# Side-chain chemistry at a minibinder interface with RadA

Binding a surface of β-strands and loops poses a double chemical problem: nonpolar side chains must be covered, while any backbone group that loses its water needs a new hydrogen-bonding partner. Here an 84-residue minibinder meets such a surface on the DNA repair protein RadA from an Actinomycetes bacterium. All structures are computed, so every effect on binding is a prediction rather than a measurement.

Target sequence, possibly a single domain: MTVALEGRRALLAEIQSLVSASNSDGRDWGNSRRVTSGLDNSRTAMTLAVLELRAGIKISGRDVYVATVGGMKISEPSADLAVALSVASAAKGLALPADLVAIGEVGLAGEIRKVTGINQRVAEAARLGFKRAIVPVGSDLKIAGIEILEAARVEQAISKVKIN

Starting binder: QLIKFDPEDVKALFEFFRAAAREAIDDPAEREKALRLIERLFSELEKDKNGEYYIEADSQRRYMEIQREIFERLAKALEKKANQ

Computed backbone of the complex, before any changes:
């Protein structure tokens, strides 16, 4: 789950990822499929590369599907962290918490960058009953009813959401 | 009012779903159930004169419910494959 901004409106968006079983199907390295729907293709491709090169998430040789649910379109970088965590979850076979939202831009070096309107996005998640938000460090949020997890890097965010 | 889908995204999405169902679901009866859900999801899409797909906002909840069910079935099958 993430929260997008459409002008002044904060909108909850669901992101789903599927990752095929590990390699050994006889395909060439370059035959692995990457399917993106409702998200910017270039940003998604960069986020997948960051996952493998910086966070050690093994997706080479595997088919990867990433999509928004219900035809939502998210063109802004703020969904990058949600994409990263969704794909990491699918690749590792570990469920993300159902009450978690993720909001942040992911840079090429694996850093998590601040986004505009972070207070508004997390407030909307809290209003909808989400109990945890993972956000960039320095977001400086105090919102009742939701626990704030801060991360500076994608690999740190992955580690933090695995702590039940 | 209308929720539009990029034609290239629709093609890629449904080809991926169909391939995943055929490749990952071993039980023929479960595979056919998944394939029917995928075609049912596709049938929710309307096509305009320019070849662009859309759904009416009133249909979005139904579309999401079918999409989630397909996802759950494919995710379960892919996890089972990973454990083989």
């Amino acid at each position: 789950m993430t929260v997008a901004l459409e002008g002044r409106r904060a909108l909850l968006a669901e992101i789903q990822s599927l990752v095929s079983a590990s390699n050994s199907d006889g395909r060439d390295w370059g035959n692995s499929r990457r399917v993106t729907s409702g998200l910017d293709n270039s940003r998604t491709a960069m986020t997948l590369a960051v996952l493998e090169l910086r966070a050690g998430i093994k997706i080479s040789g595997r088919d990867v599907y990433v999509a928004t649910v219900g035809g939502m379109k998210i063109s802004e970088p703020s969904a990058d962290l949600a994409v990263a965590l969704s794909v990491a979850s699918a690749a590792k076979g570990l469920a993300l918490p159902a009450d978690l939202v993720a909001i942040g831009e992911v840079g090429l070096a694996g850093e998590i960058r601040k986004v505009t309107g972070i207070n508004q996005r997390v407030a909307e998640a809290a209003r909808l009953g989400f109990k945890r938000a993972i956000v960039p460090v320095g977001s400086d949020l105090k919102i009742a009813g939701i626990e704030i997890l801060e991360a500076a890097r994608v690999e740190q965010a992955i580690s933090k959401v695995k702590i039940n | 009012q209308l929720i539009k889908f990029d034609p290239e995204d629709v093609k890629a999405l449904f080809e991926f779903f169909r391939a995943a169902a055929r490749e990952a679901i071993d039980d023929p009866a479960e595979r056919e159930k998944a394939l029917r859900l995928i075609e049912r999801l596709f049938s929710e899409l309307e096509k305009d004169k320019n070849g662009e797909y859309y759904i009416e906002a009133d249909s979005q909840r139904r579309y999401m419910e079918i999409q989630r069910e397909i996802f759950e079935r494919l995710a379960k099958a892919l996890e089972k494959k990973a454990n083989q």

The binder approaches through its first strand and its first and third helices. Each step mutates the best design so far, called the parent.

## The glycine loop and adjoining strands

Step 1 puts tyrosine in place of Gln60, a third-helix residue that rests on target Gly70 and hydrogen-bonds to its backbone. The modelled interface deteriorates sharply. The tyrosine contacts target Met1, Leu12 and Val69 and bonds to the backbone of Leu12 and Glu14, but the binder shifts, and its first strand leaves target Gly71. The ring probably cannot fit the original pose.

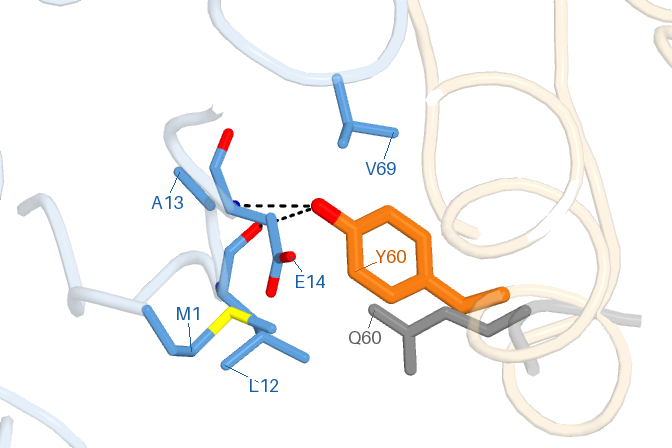
Tyrosine in place of Gln60 near target Leu12, Glu14 and Val69, with the old binder overlaid on the new pose (old side chain gray, new orange, target blue). Each close-up shows one of several predicted models, with close polar atoms joined by dashes; only those that persist from model to model count as bonds in the text.

Step 2 combines threonine in place of Phe5, which lies against target Gly71, with leucine in place of Lys81, which grazes target Ala21. Predicted affinity falls. Leu81 remains peripheral, while Thr5 makes no lasting contact. Glycine leaves backbone exposed for a broad side chain to cover, so losing the ring is the likelier cause.

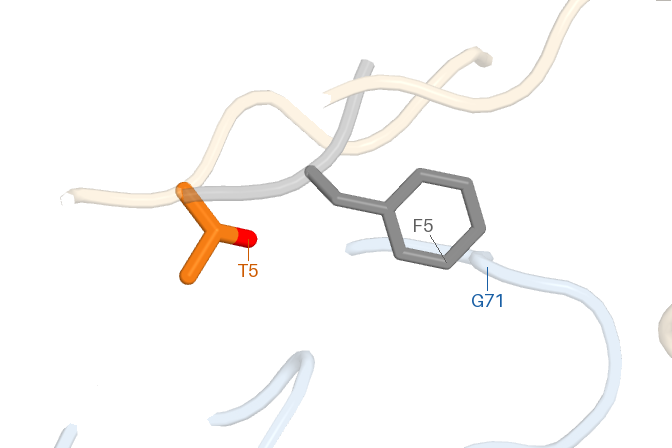
Threonine in place of Phe5, with target Gly71.

Step 3 introduces leucine in place of Phe17, which contacts target Tyr65, and glutamine in place of Phe71, which covers target Gln16, Ser17 and Leu18. Predicted binding is reduced. Leu17 still reaches Tyr65, and Gln71 gains a hydrogen bond to the Ser17 backbone. That bond may not repay the lost aromatic surface, although the two mutations cannot be separated.

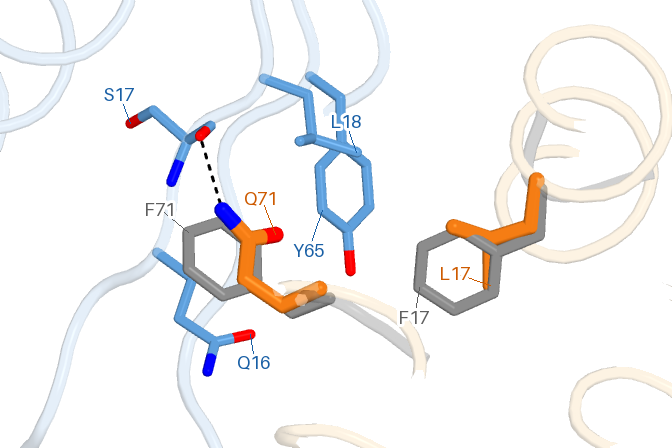
Glutamine in place of Phe71 and leucine in place of Phe17, with target Gln16, Ser17, Leu18 and Tyr65.

## The third helix and its surroundings

Step 4 places arginine in place of Ala82, which only brushes target Ala21 from the end of the third helix. The modelled interface improves. The arginine lies along target Lys92 and hydrogen-bonds to its backbone, suggesting that a long donor can extend the interface here. This design becomes the parent.

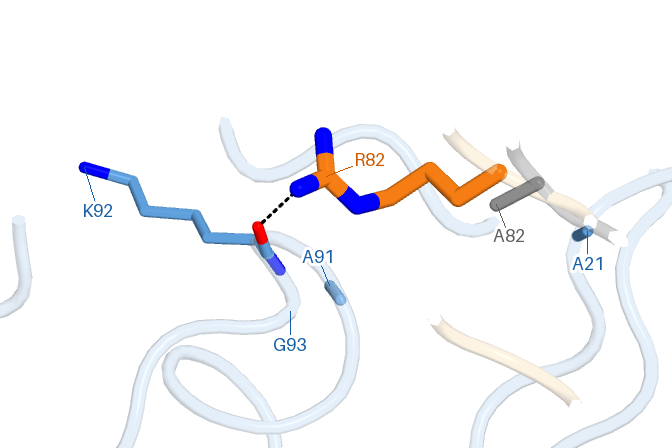
Arginine in place of Ala82, with target Ala21, Ala91, Lys92 and Gly93.

Step 5 tests asparagine in place of Gln67, which sits against target Val69 and bonds to the backbone of Thr68 and Gly70. Predicted affinity falls steeply. Both hydrogen bonds disappear, and the asparagine only skims target Gln16 and Val69. One methylene shorter, it apparently cannot deliver its amide to the loop.

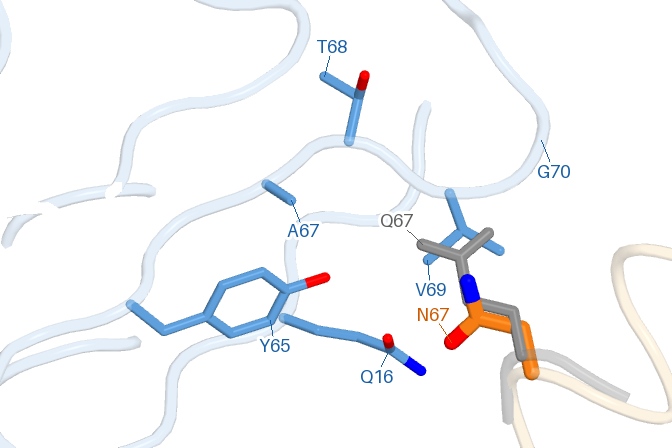
Asparagine in place of Gln67, with target Gln16, Thr68, Val69 and Gly70.

Step 6 pairs aspartate in place of Lys4, which shares a backbone hydrogen bond with target Lys73, and leucine in place of Phe16, which spans target Leu18, Val35, Asp63, Val64 and Tyr65. Predicted binding is greatly reduced. Asp4 hardly meets Lys73 despite their opposite charges. Leu16 keeps Val35 and Tyr65 and reaches target Trp29, but loses the rest. Either disruption could be responsible.

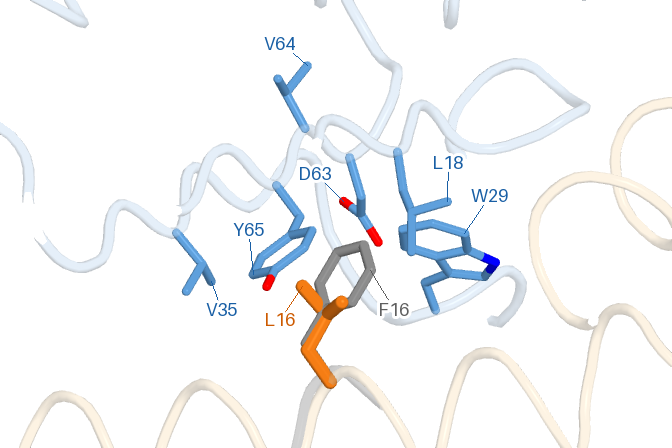
Leucine in place of Phe16, with target Leu18, Trp29, Val35, Asp63, Val64 and Tyr65.

Step 7 returns to the contact with target Thr68 through Gly70, using methionine in place of Gln67. The modelled interface deteriorates severely, and no reliable pose emerges. Methionine has the length but lacks the amide; together with the asparagine result, this suggests that both are needed.

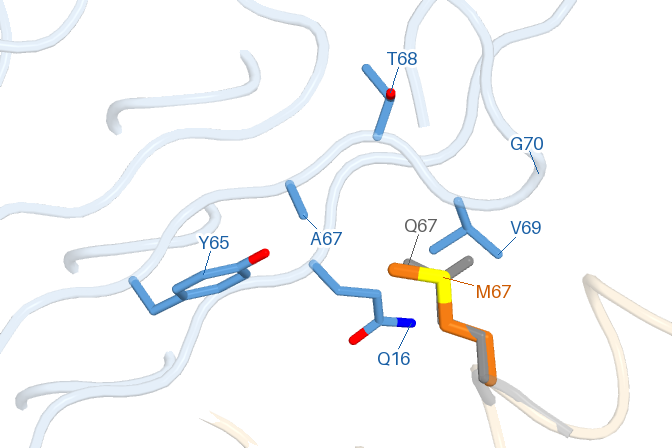
Methionine in place of Gln67, with target Thr68, Val69 and Gly70.

Step 8 puts glutamine in place of Tyr63, which rests on target Gly70. A large fall in predicted affinity follows. The glutamine finds no stable partner, probably because a flexible polar chain cannot cover the glycine as a flat ring does.

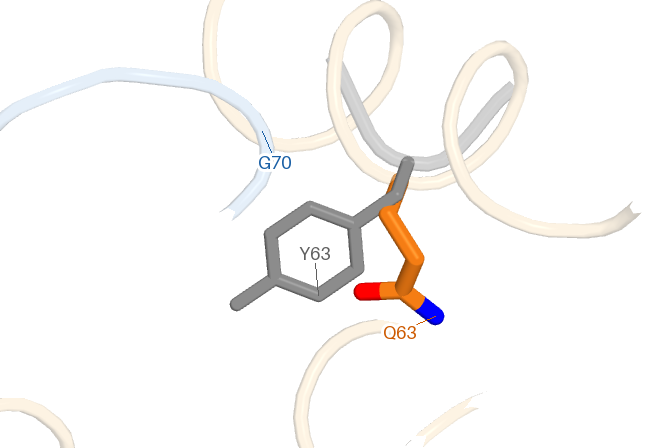
Glutamine in place of Tyr63, with target Gly70.

Step 9 combines methionine in place of Phe17, the neighbour of target Tyr65, with glutamate in place of Arg82, which engages target Lys92. Predicted binding is reduced. Met17 loses its hold, while Glu82 trades Lys92 for hydrogen bonds to target Ser22 and a salt bridge with target Arg62. These attractive-looking contacts seem insufficient to offset what the pair gives up.

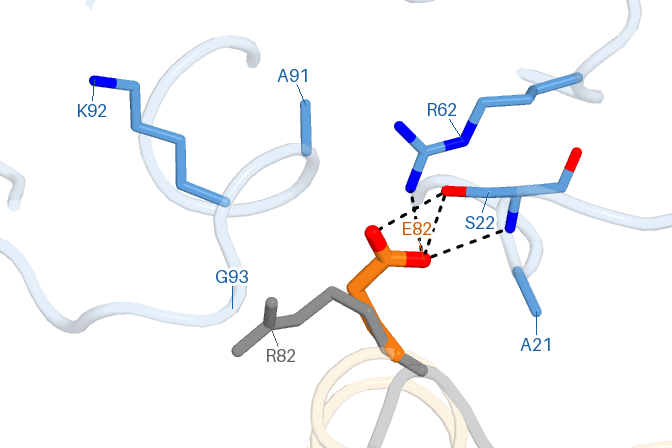
Glutamate in place of Arg82, with target Ser22, Arg62 and Lys92.

## The first helix and the Tyr65 patch

Step 10 introduces tyrosine in place of Phe17, again beside target Tyr65, and valine in place of Ile55, which has no regular target contact. Predicted binding is essentially unchanged, and the parent stays. Tyr17 exchanges its packing for a hydrogen bond to target Gln16, and Val55 remains off the interface. Gains and losses elsewhere may roughly cancel.

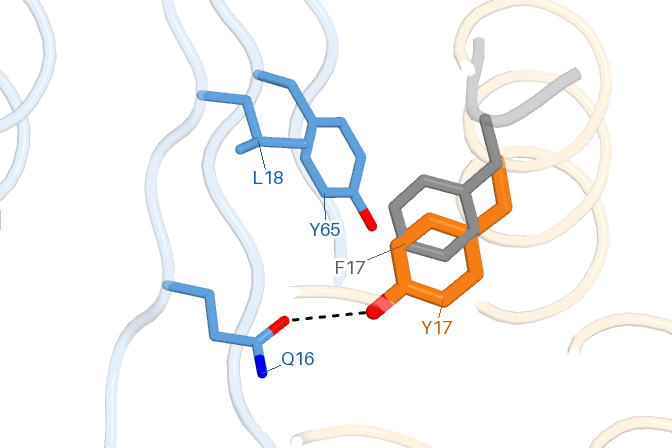
Tyrosine in place of Phe17, with target Gln16, Leu18 and Tyr65.

Step 11 brings methionine in place of Leu13, which contacts target Tyr65, and glutamate in place of Arg61, which has no consistent target partner. Predicted affinity rises, and both mutations pass to the new parent. Met13 still meets Tyr65 and Glu61 stays unengaged, so the contacts do not explain the gain. A closer fit of flexible methionine against the ring is one possibility.

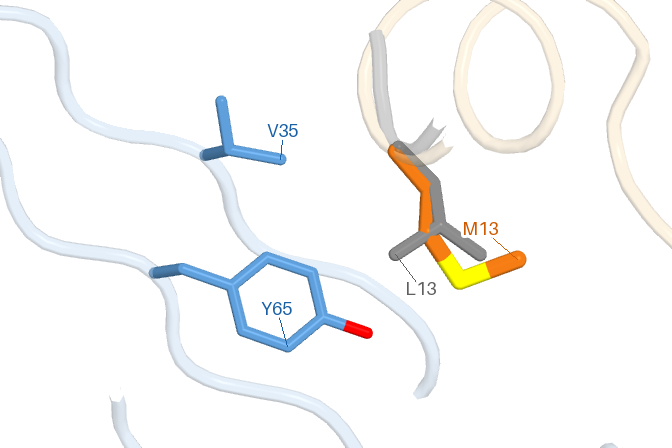
Methionine in place of Leu13, with target Val35 and Tyr65.

Step 12 uses tyrosine in place of Phe16, which fills the patch around target Val35, and alanine in place of Phe17, which now touches target Leu18 and Tyr65. The modelled interface holds about level, and the parent is retained. Tyr16 keeps the former contacts except target Val64, while Ala17 makes none that persist. The ring at position 17 thus appears dispensable, at least alongside Tyr16.

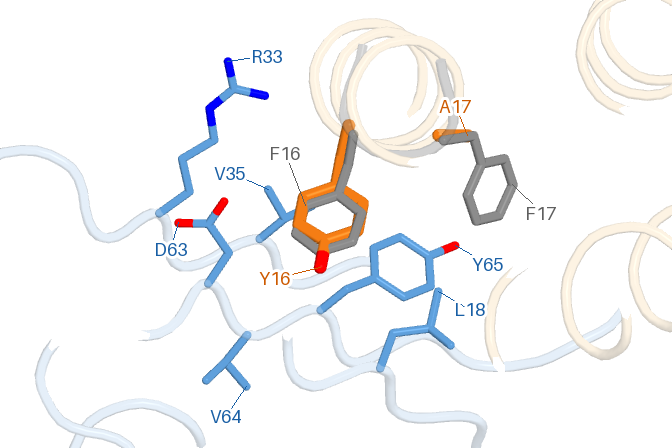
Tyrosine in place of Phe16 and alanine in place of Phe17, with target Leu18, Val35, Asp63, Val64 and Tyr65.

## The interface margins and the Leu18 surface

Step 13 sets tyrosine in place of Ala75 and methionine in place of Lys81; the old residues lightly touch target Leu18 and Ala21, respectively. Predicted binding is strongly reduced, with no dependable pose. Crowding by the tyrosine is plausible, but neither mutation is tested alone.

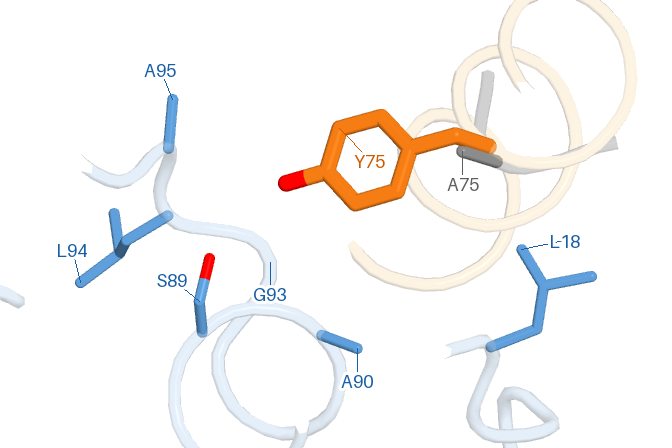
Tyrosine in place of Ala75, with target Leu18, Ala90, Gly93 and Leu94.

Step 14 puts asparagine in place of both Ile3, which lies on target Gly71, and Ile55, which in this parent grazes target Gly70. The modelled interface deteriorates markedly. Asn3 retains Gly71 and bonds to the Gly70 backbone, but Asn55 is disengaged and binder Gln60 no longer packs against Gly70. Removing two hydrophobic strand residues may loosen the binder's own structure.

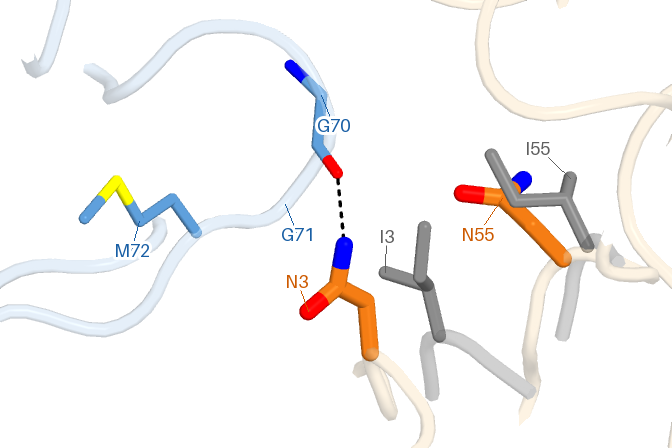
Asparagine in place of Ile3 and Ile55, with target Gly70, Gly71 and Met72.

Step 15 tests methionine in place of Phe16, whose contacts stretch from target Leu18 to Tyr65. Predicted affinity falls. The methionine preserves most partners but exchanges Leu18 for target Arg33. Considered with the leucine and tyrosine variants, this points to a preference for an aromatic ring that reaches Leu18.

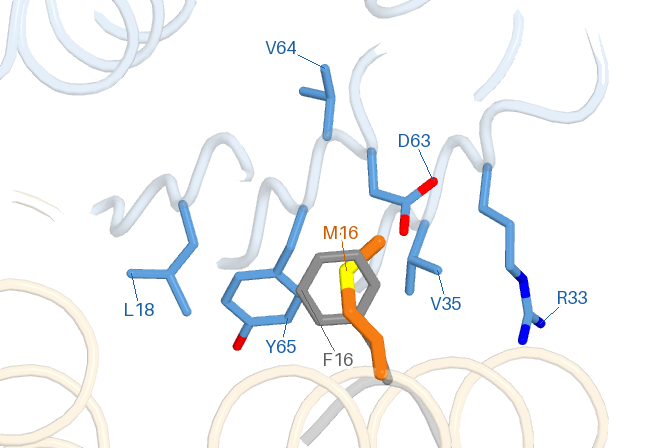
Methionine in place of Phe16, with target Leu18, Arg33, Val35, Asp63, Val64 and Tyr65.

Step 16 combines valine in place of Ala20, which has no persistent target contact, with histidine in place of Phe71, which lies over target Gln16 through Leu18. Predicted binding is improved, and both mutations are kept. His71 contacts Gln16 and Leu18 and bonds to the Ser17 backbone, while binder Gln67 also settles against Gln16. Glutamine made the same bond in step 3, so histidine's advantage may be that it also keeps a ring. Val20 stays out of contact but could contribute indirectly.

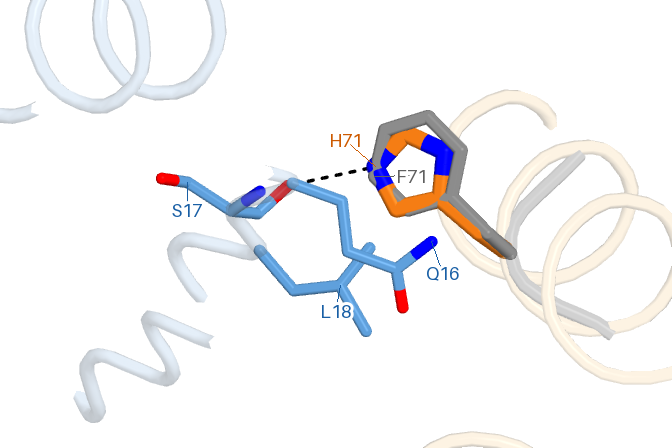
Histidine in place of Phe71, with target Gln16, Ser17 and Leu18.

## The assembled interface

The design from step 16 is the best overall, carrying Met13, Val20, Glu61, His71 and Arg82. Its predicted binding is greatly improved over the start, and its interface is modelled with confidence.

Final binder: QLIKFDPEDVKAMFEFFRAVAREAIDDPAEREKALRLIERLFSELEKDKNGEYYIEADSQERYMEIQREIHERLAKALEKKRNQ

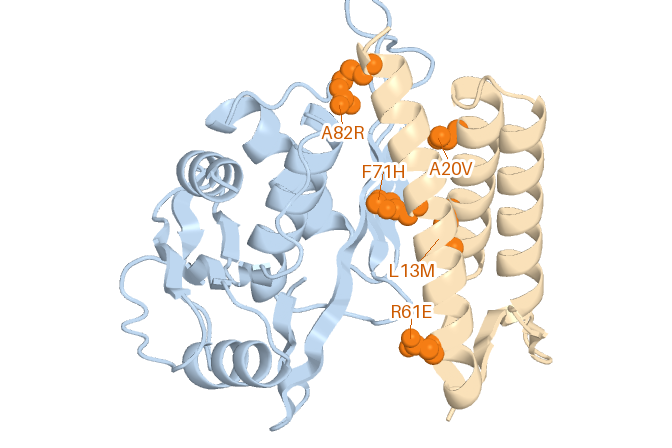
The final complex, with the target pale blue, the binder pale orange and side chains that differ from the start as orange spheres.

At the target's loop from Thr68 to Gly71, the predictions favor binder Gln60 and Gln67 for backbone hydrogen bonds and Tyr63 for flat cover. Ile3 and Phe5 also appear worth keeping, though each was changed only in a pair. The patch formed by target Leu18, Val35 and Tyr65 favors an aromatic residue at binder position 16, with methionine suitable at 13 and more freedom at 17. Histidine at 71, gained together with Val20, offers the target's Ser17 strand both a ring and a hydrogen bond, and arginine at 82 reaches the backbone of target Lys92.

The predictions disfavor a bulky ring at 60, a shorter or nonpolar side chain at 67, and loss of the ring at 16 or 63. Less certainly, they argue against bulk at 75 and polar residues at 3 and 55. A new hydrogen bond or salt bridge is no assurance of higher predicted affinity when existing packing or backbone contacts are sacrificed for it.